The target is an archaeal hydrogenase formation chaperone of the HypC/HybG/HupF family: MCVAYPGKVIEINGEFAKVDFGGTVKDNVLISLVNAKVGDYVLVHAGYAIQIVDEEEARKTIELWEEMTKELDEEQKRRDLYEAIGGKGE

The starting binder is a 121-residue nanobody (VHH): EVQLVESGGRLVRTGGSLRLSCAASGRTSSISYSGWFRQAPGKEREVVAAIKWSRGQTWHADFVKGRFTISRDNAKNTVYLQMNSLKPEDTAVYYCAALAKDDDGVPQPYWGQGTQVTVSS

The predicted pose of the binder on its target:
Amino acid sequence: MCVAYPGKVIEINGEFAKVDFGGTVKDNVLISLVNAKVGDYVLVHAGYAIQIVDEEEARKTIELWEEMTKELDEEQKRRDLYEAIGGKGE
Amino acid sequence: EVQLVESGGRLVRTGGSLRLSCAASGRTSSISYSGWFRQAPGKEREVVAAIKWSRGQTWHADFVKGRFTISRDNAKNTVYLQMNSLKPEDTAVYYCAALAKDDDGVPQPYWGQGTQVTVSS
Repeated sequence: MCVAYPGKVIEINGEFAKVDFGGTVKDNVLISLVNAKVGDYVLVHAGYAIQIVDEEEARKTIELWEEMTKELDEEQKRRDLYEAIGGKGE
Repeated sequence: EVQLVESGGRLVRTGGSLRLSCAASGRTSSISYSGWFRQAPGKEREVVAAIKWSRGQTWHADFVKGRFTISRDNAKNTVYLQMNSLKPEDTAVYYCAALAKDDDGVPQPYWGQGTQVTVSS
């Protein structure tokens, strides 16, 4: 299991990329150190992609954290909607 | 950086109870989620329970529902795992973990060193 959260390269423009970390996208990640392509998983430190990660390892790490976070986020969205329409009073 | 320190693991008998504590320090305002994972010998690490830092929503894995409860003391930056009706299958190293956003908003995982829980027959 990876020490850091892997990000998926979703767009490349020159030396820079957009990297998706499970819904949080970091723009302007410098990729010149690692020869990354769109679809690759990378570890990012201080704005630099420092390593391309094996896809299977990346998926395992993401799935572990998503198991922890996914249900919490869905319940939060439902609660936020309920509160926005005044449901606590009913 | 976030630092996590677990405590409370020990030997207990089947059917017993135990409470684990996890004290968080450092940049604790950046924590989005915290939780408990466990790893038994020869098995992969698995999530046991989790809590969302902002509003305190909790989640528990099916294999511990009704027996374990995660909670948080908002003032102390401390997360607890109350474990009841313990079984030998619960024997594992228990790890406290957190996801915290760095300065760029990127999630970063942090792990404690683990605390051993052993459930005897």

The site has two parts. Along a target helix, the binder's framework and CDR loops cover hydrophobic Leu64, Trp65, Met68 and Leu72, with CDR2 reaching the polar stretch from Asp73 to Glu83. Nearby, CDR3 lies against the target's Ala4, Tyr5, Phe21 and Lys26. Numbering is sequential along each chain and follows no antibody scheme.

Every structure and outcome here is a computed prediction, and none comes from the bench. Each mutant is made from and compared with the template, the best design up to that point.

Would I regret ordering W59Y/A98F, as far as binding goes?

Result: Not really; predicted binding is about the same. Binder Tyr59 keeps the tryptophan's contacts with target Glu67, Glu71 and Leu72, now hydrogen bonding to Glu67 and also touching Met68. Binder Phe98 finds no consistent partner. A smaller aromatic ring seems adequate at 59, but neither mutation is kept.

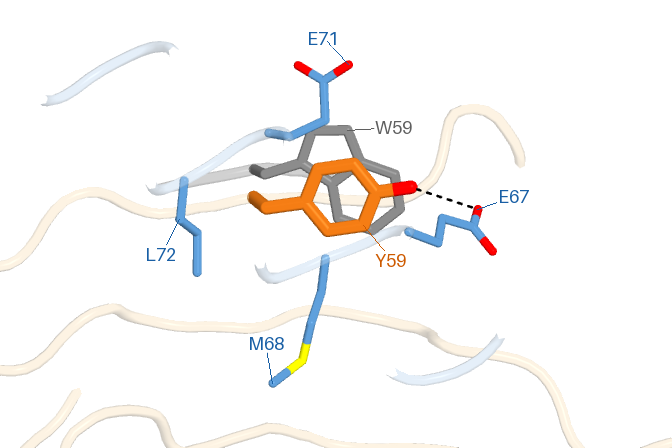
W59Y, with the old side chain in gray, the new one in orange, and target Glu67, Met68, Glu71 and Leu72 in blue. In every panel, a dashed line is a polar contact in that particular model; the text goes by what most predictions agree on, which may be fewer bonds.

Is binding impaired by G105S/P107L?

Result: Yes, it is predicted to be impaired. In the template's CDR3, Pro107 rests against target Tyr5 and Phe21, while Gly105 grazes target Thr24. The mutant cannot be placed reliably, so its contacts are unknown, and neither mutation can be blamed alone.

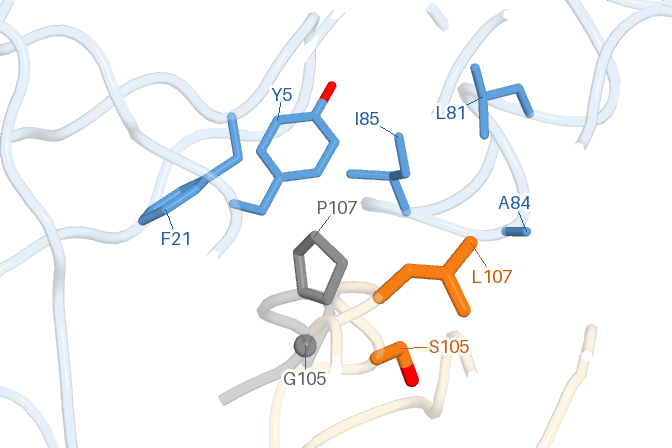
G105S/P107L, shown with target Tyr5, Phe21, Leu81, Ala84 and Ile85.

Does L99S strengthen the binder's hold on the target?

Result: No, modelled binding gets far weaker. Leu99 in CDR3 sits against target Trp65 and Met68, and with serine there is no dependable binding position. A small polar side chain probably leaves this hydrophobic patch poorly covered.

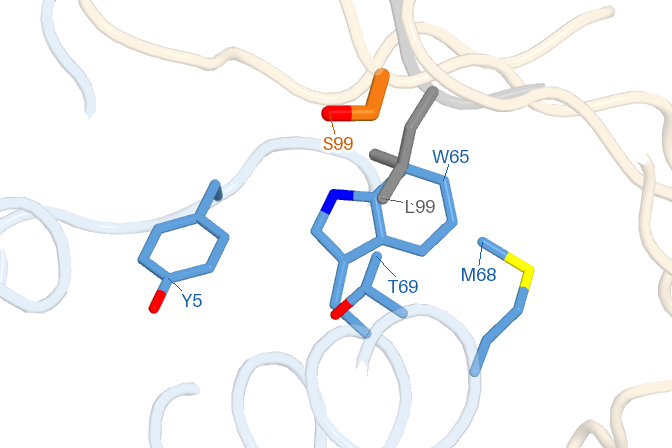
L99S beside target Tyr5, Trp65, Met68 and Thr69.

Is Q57T a neutral change for binding?

Result: No, it is predicted to be beneficial. Like the glutamine, Thr57 in CDR2 touches target Glu75 and hydrogen bonds to Arg79, but it also contacts and hydrogen bonds to Gln76. Its short hydroxyl-bearing side chain may suit this polar stretch of helix. Elsewhere, binder Ala50 gains target Leu72 and binder Leu99 loses Met68. This mutant becomes the template.

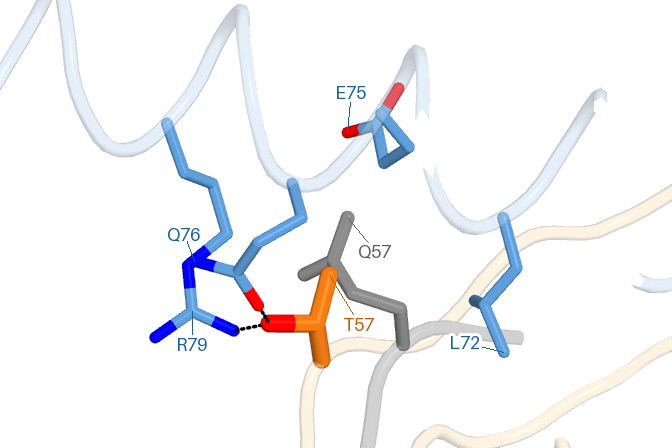
Q57T with target Leu72, Glu75, Gln76 and Arg79.

Compared with the template, does L99W/V106W have improved binding?

Result: No, computed binding declines sharply. In the template, binder Leu99 meets target Tyr5 and Trp65, and binder Val106 meets Phe21 and Lys26. The tryptophans may be too bulky for these places, but no trustworthy complex emerges, and their effects cannot be separated.

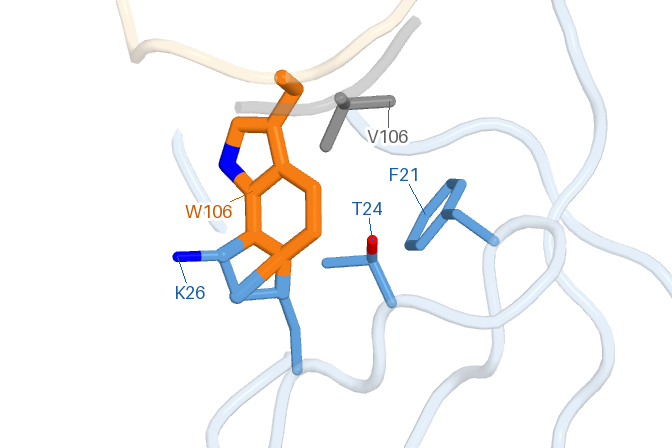
V106W near target Phe21, Thr24 and Lys26.

Might L99F be expected to bind more poorly?

Result: Yes, much poorer binding is expected. Binder Phe99 still touches target Tyr5 and Trp65, but binder Tyr33 loses target Met68, and binder Pro107 trades Tyr5 for Thr24. Binder Gln108 gains a hydrogen bond to the Tyr5 backbone. These shifts hardly explain so large a drop, though the serine and phenylalanine results together suggest that leucine's shape matters.

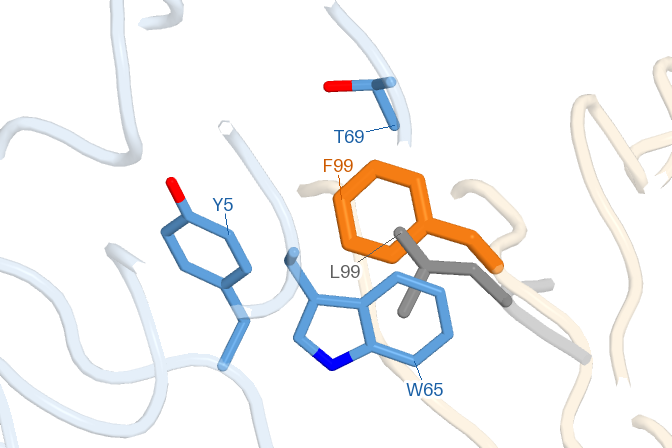
L99F against target Tyr5, Trp65 and Thr69.

Is Y33I a mutation I would regret ordering?

Result: Probably; predicted binding gets worse. Tyr33 in CDR1 lies across target Met68, Thr69 and Leu72 and hydrogen bonds to Asp73. Isoleucine keeps Met68 and Leu72 and adds Trp65, but gives up the polar partners. A ring tipped with a hydroxyl seems better matched to this border between hydrophobic and polar surface.

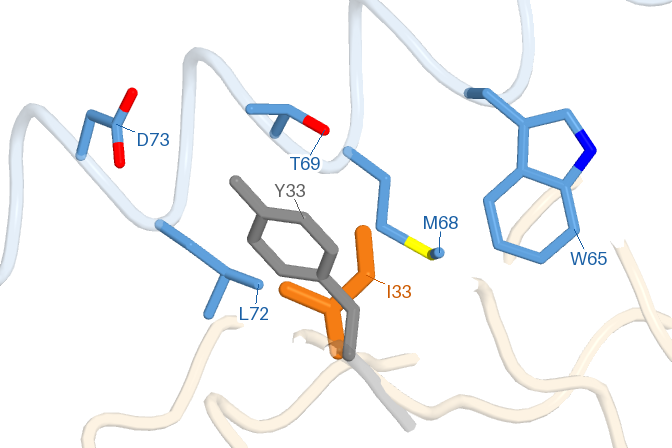
Y33I among target Trp65, Met68, Thr69, Leu72 and Asp73.

Does K52T impair binding?

Result: No, modelled binding is preserved. Lys52 in CDR2 forms a salt bridge with target Asp73 and touches Gln76. Threonine instead contacts Leu72 and hydrogen bonds to Gln76, so the charge pair appears dispensable. The template keeps its lysine.

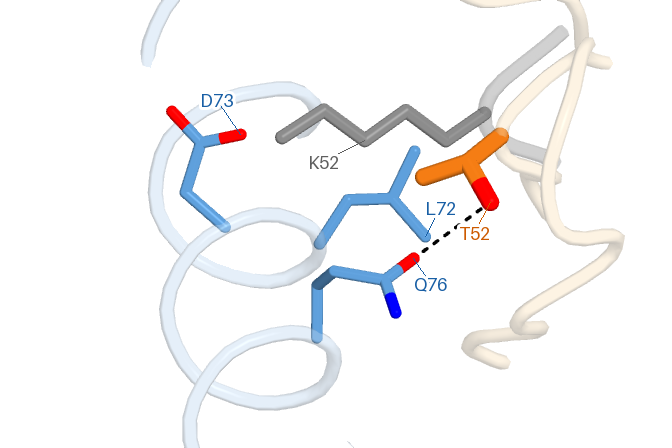
K52T with target Leu72, Asp73 and Gln76.

Does R55G/T57R tighten the binder's grip?

Result: No, predicted binding becomes much weaker. The template's Arg55 forms salt bridges with target Asp80 and Glu83, and its Thr57 hydrogen bonds to Gln76 and Arg79. Both side chains change at once, and the mutant's placement is too uncertain to show which matters more.

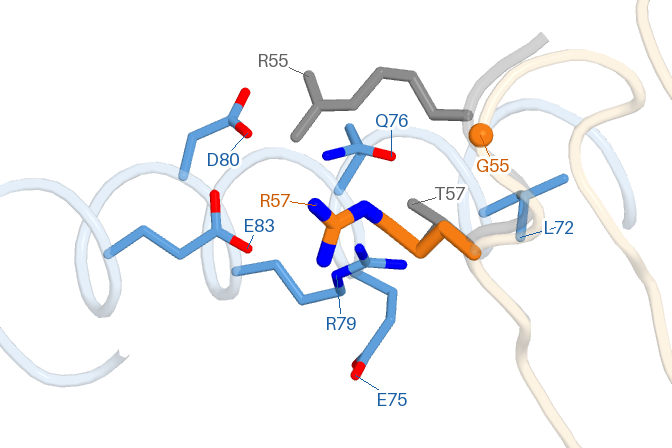
R55G/T57R laid onto the template's pose, with target Leu72, Glu75, Gln76, Arg79, Asp80 and Glu83.

Is T57R on its own neutral for binding?

Result: No, it is predicted to be detrimental. Binder Arg57 gains a salt bridge with target Glu75 but loses threonine's hydrogen bonds to Gln76 and Arg79. Binder Ala50, Ala97 and Pro109 also lose packing, which the new charge pair apparently cannot repay. The drop is smaller than for R55G/T57R, suggesting that the glycine adds harm there.

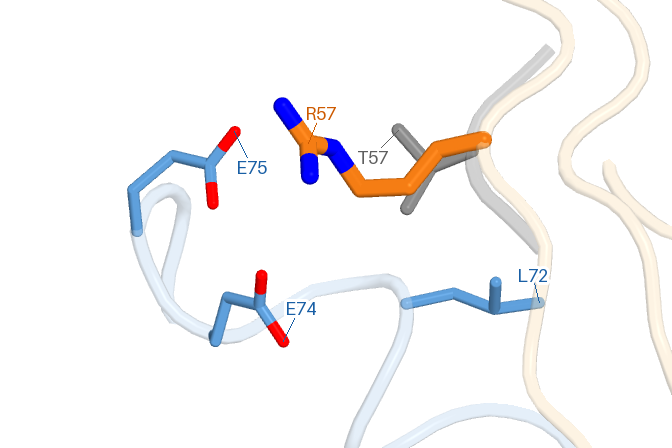
T57R with target Leu72, Glu74 and Glu75, the old binder laid onto the new pose.

Set against the template, does P109L bind better?

Result: No, computed binding declines. Pro109 in CDR3 contacts target Ala4, Tyr5 and Trp65. Leucine keeps Tyr5 and Trp65 and adds a backbone hydrogen bond with Val3. Binder Tyr110 and Trp111 gain contacts at the target's N-terminus, while binder Asp104 loses a salt bridge with target Lys26. This mixed exchange does not clearly explain the decline.

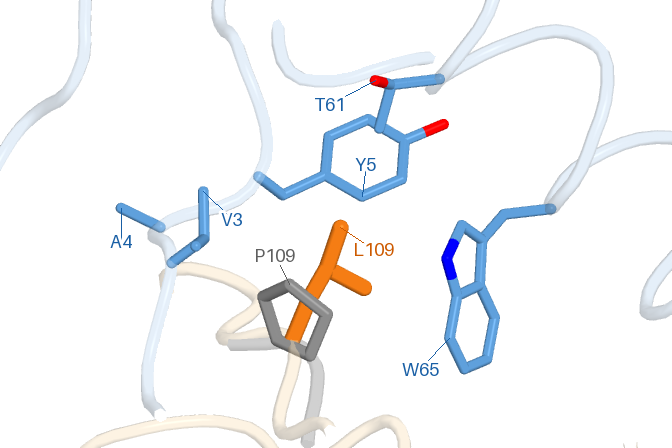
P109L beside target Val3, Ala4, Tyr5, Thr61 and Trp65.

Should K101R/P109D be expected to bind more poorly?

Result: No; predicted binding is similar. Binder Asp109 stays against target Tyr5 and Trp65, hydrogen bonding to the Tyr5 backbone and to Trp65. Binder Arg101 only brushes target Thr24, and binder Asp104 loses touch with Lys26. Position 109 seems able to accept a polar group, at least in this pairing. Neither mutation is kept.

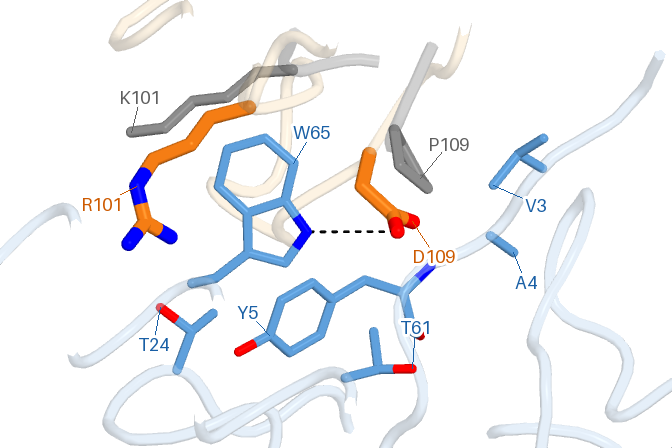
K101R/P109D with target Val3, Ala4, Tyr5, Thr24, Thr61 and Trp65.

Would ordering K52N be a cause for regret?

Result: Not really; modelled binding is essentially unchanged. Binder Asn52 loses the salt bridge with target Asp73 and only skims Leu72 and Gln76. As with threonine, this suggests that position 52 contributes little. The template stays as it is.

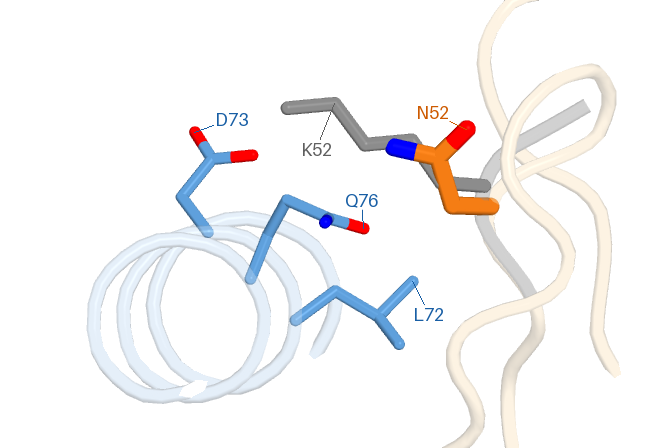
K52N near target Leu72, Asp73 and Gln76.

Is binding impaired by T57Q/P109Q?

Result: Not at all; it is predicted to be enhanced. Binder Gln109 keeps proline's contacts with target Tyr5 and Trp65, pairs backbone to backbone with Val3, and hydrogen bonds to Trp65 and the Ala4 backbone. Its neighbor Gln108 now reaches target Cys2. Binder position 57 returns to glutamine, which here touches only Glu75.

This mutant becomes the template. It differs from the start only by P109Q, so its advantage over the start belongs to that mutation. Glutamine may combine the length to pack with an amide that can hydrogen bond, whereas leucine has no polar tip and aspartate is shorter and charged.

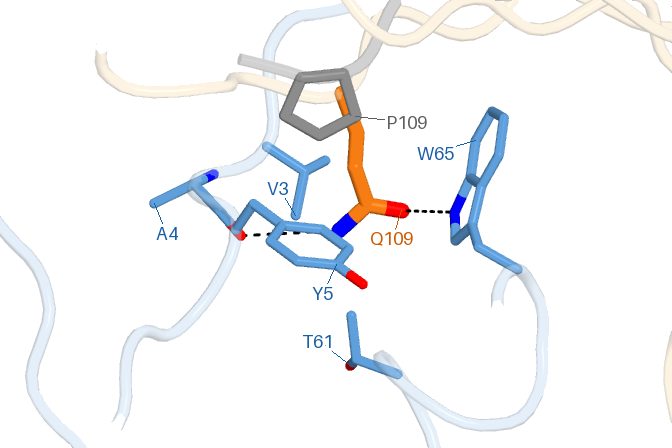
P109Q among target Val3, Ala4, Tyr5, Thr61 and Trp65.

Does P107I strengthen the hold on the target?

Result: No, computed binding gets far weaker. Binder Pro107 lies against target Tyr5 and Phe21, whereas isoleucine moves to Met1, Cys2 and Val3 and makes a backbone hydrogen bond with Ala4. The binder shifts, and its Leu99 also loses Tyr5. Proline's rigid ring probably holds CDR3 in a shape that fits those aromatic residues.

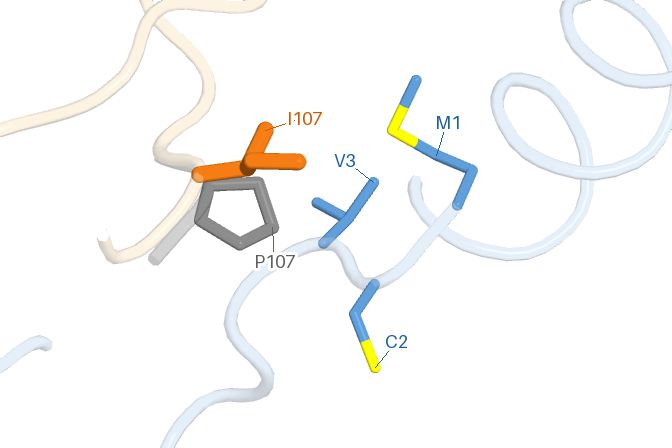
P107I with target Met1, Cys2 and Val3, the old binder laid onto the new pose.

Is R55S neutral as far as binding goes?

Result: Yes, it is predicted to be neutral. Binder Arg55 pairs with target Asp80 and Glu83 but also sits near the like-charged Arg79, and serine makes no lasting contact. Attraction and repulsion may roughly cancel. The apparent cost of glycine here might then reflect loop flexibility more than lost charge. The template keeps Arg55.

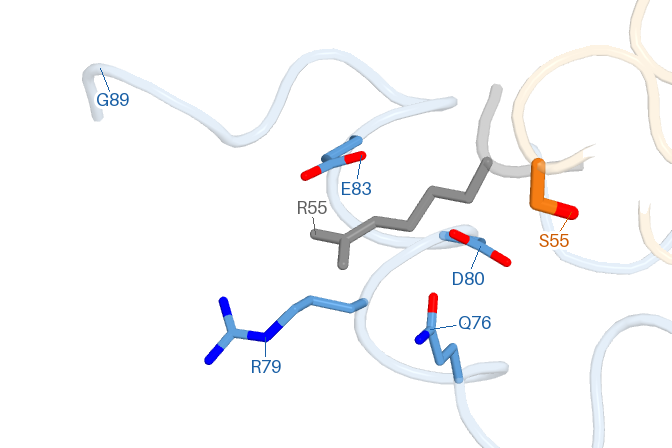
R55S with target Gln76, Arg79, Asp80, Glu83 and Gly89.

Might P107W be expected to bind less well?

Result: Yes, far poorer binding is expected. Like isoleucine, binder Trp107 leaves target Tyr5 and Phe21 for Met1 through Ala4, and the binder is repositioned. Its Leu99 loses Tyr5 and its Val106 loses Phe21. Such different hydrophobic replacements behaving alike suggests a need for proline's geometry.

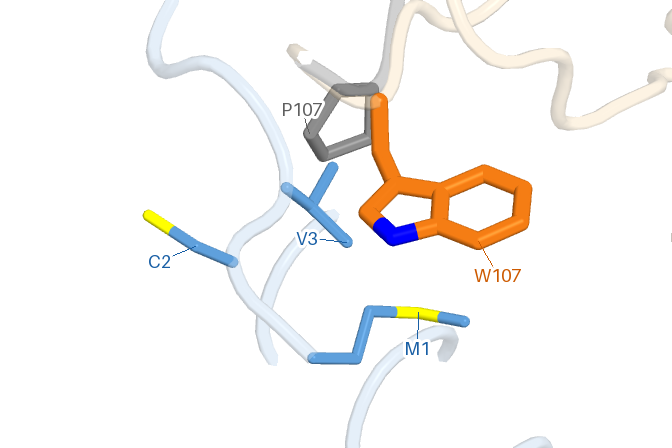
P107W with target Met1, Cys2 and Val3, the old binder laid onto the new pose.

Would I regret ordering A98K?

Result: Probably; modelled binding gets worse. At this CDR3 position, both alanine and lysine make only glancing contact with target Trp65, and binder Val106 gains contact with target Lys26. The contacts do not account for the loss.

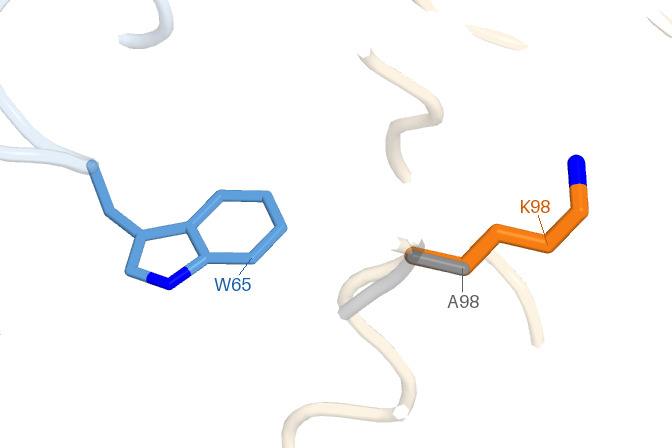
A98K beside target Trp65.

Does Q108W impair binding?

Result: Not at all; predicted binding is enhanced. Binder Gln108 touches only target Cys2, while tryptophan spreads across Cys2, Val3, Ala4 and His45. Its broad ring probably buries a largely nonpolar surface that glutamine leaves open. The mutation is kept.

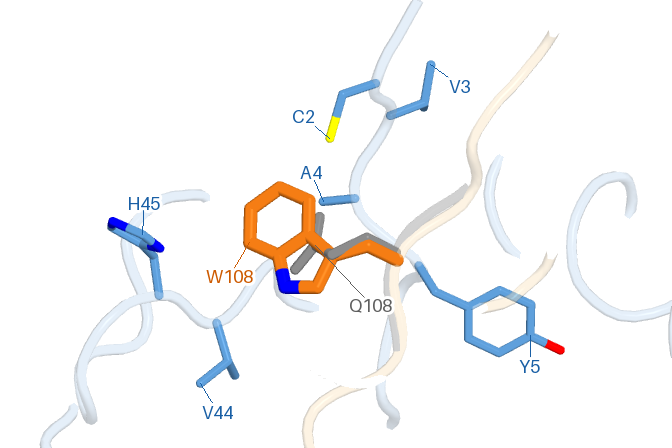
Q108W with target Cys2, Val3, Ala4, Tyr5, Val44 and His45.

The best design overall carries Q108W/P109Q and is predicted to bind far better than the start, with a confidently modelled interface: EVQLVESGGRLVRTGGSLRLSCAASGRTSSISYSGWFRQAPGKEREVVAAIKWSRGQTWHADFVKGRFTISRDNAKNTVYLQMNSLKPEDTAVYYCAALAKDDDGVPWQYWGQGTQVTVSS

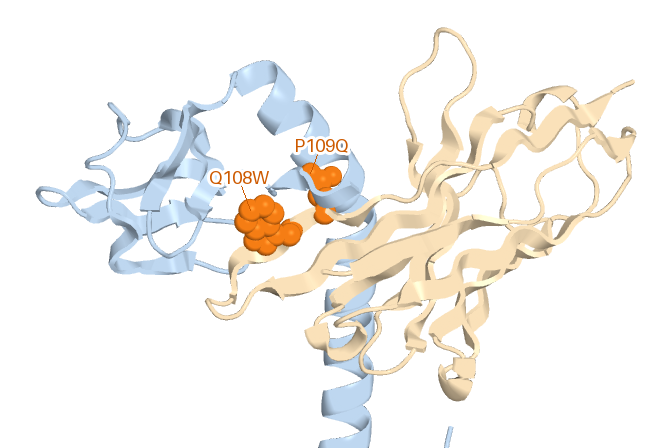
The whole final complex, with the target in pale blue, the binder in pale orange and the Q108W/P109Q side chains as orange spheres.

What does this target want from a binder?

The predictions favor a CDR3 that fits closely along the target's N-terminal residues and Trp65. That means a broad aromatic at binder position 108 to cover target Cys2, Val3, Ala4 and His45, and glutamine at 109 to hydrogen bond with the target's backbone and Trp65. They also favor keeping binder Pro107 against target Tyr5 and Phe21, and binder Leu99 against Tyr5 and Trp65.

Along the target helix, they favor tyrosine at binder position 33, reaching target Asp73. Binder Phe37, Val47, Ala50 and Trp111 cover the hydrophobic face, though no mutant tests them, and either tryptophan or tyrosine seems to serve at 59. Position 57 suits an uncharged polar residue: threonine beats glutamine in the starting design but is untested alongside Gln109. The salt bridges of binder Lys52 and Arg55 can each be given up at little predicted cost.

The predictions argue against serine or phenylalanine at binder position 99, bulky hydrophobic replacements for Pro107, isoleucine at 33, arginine at 57, lysine at 98 and leucine at 109.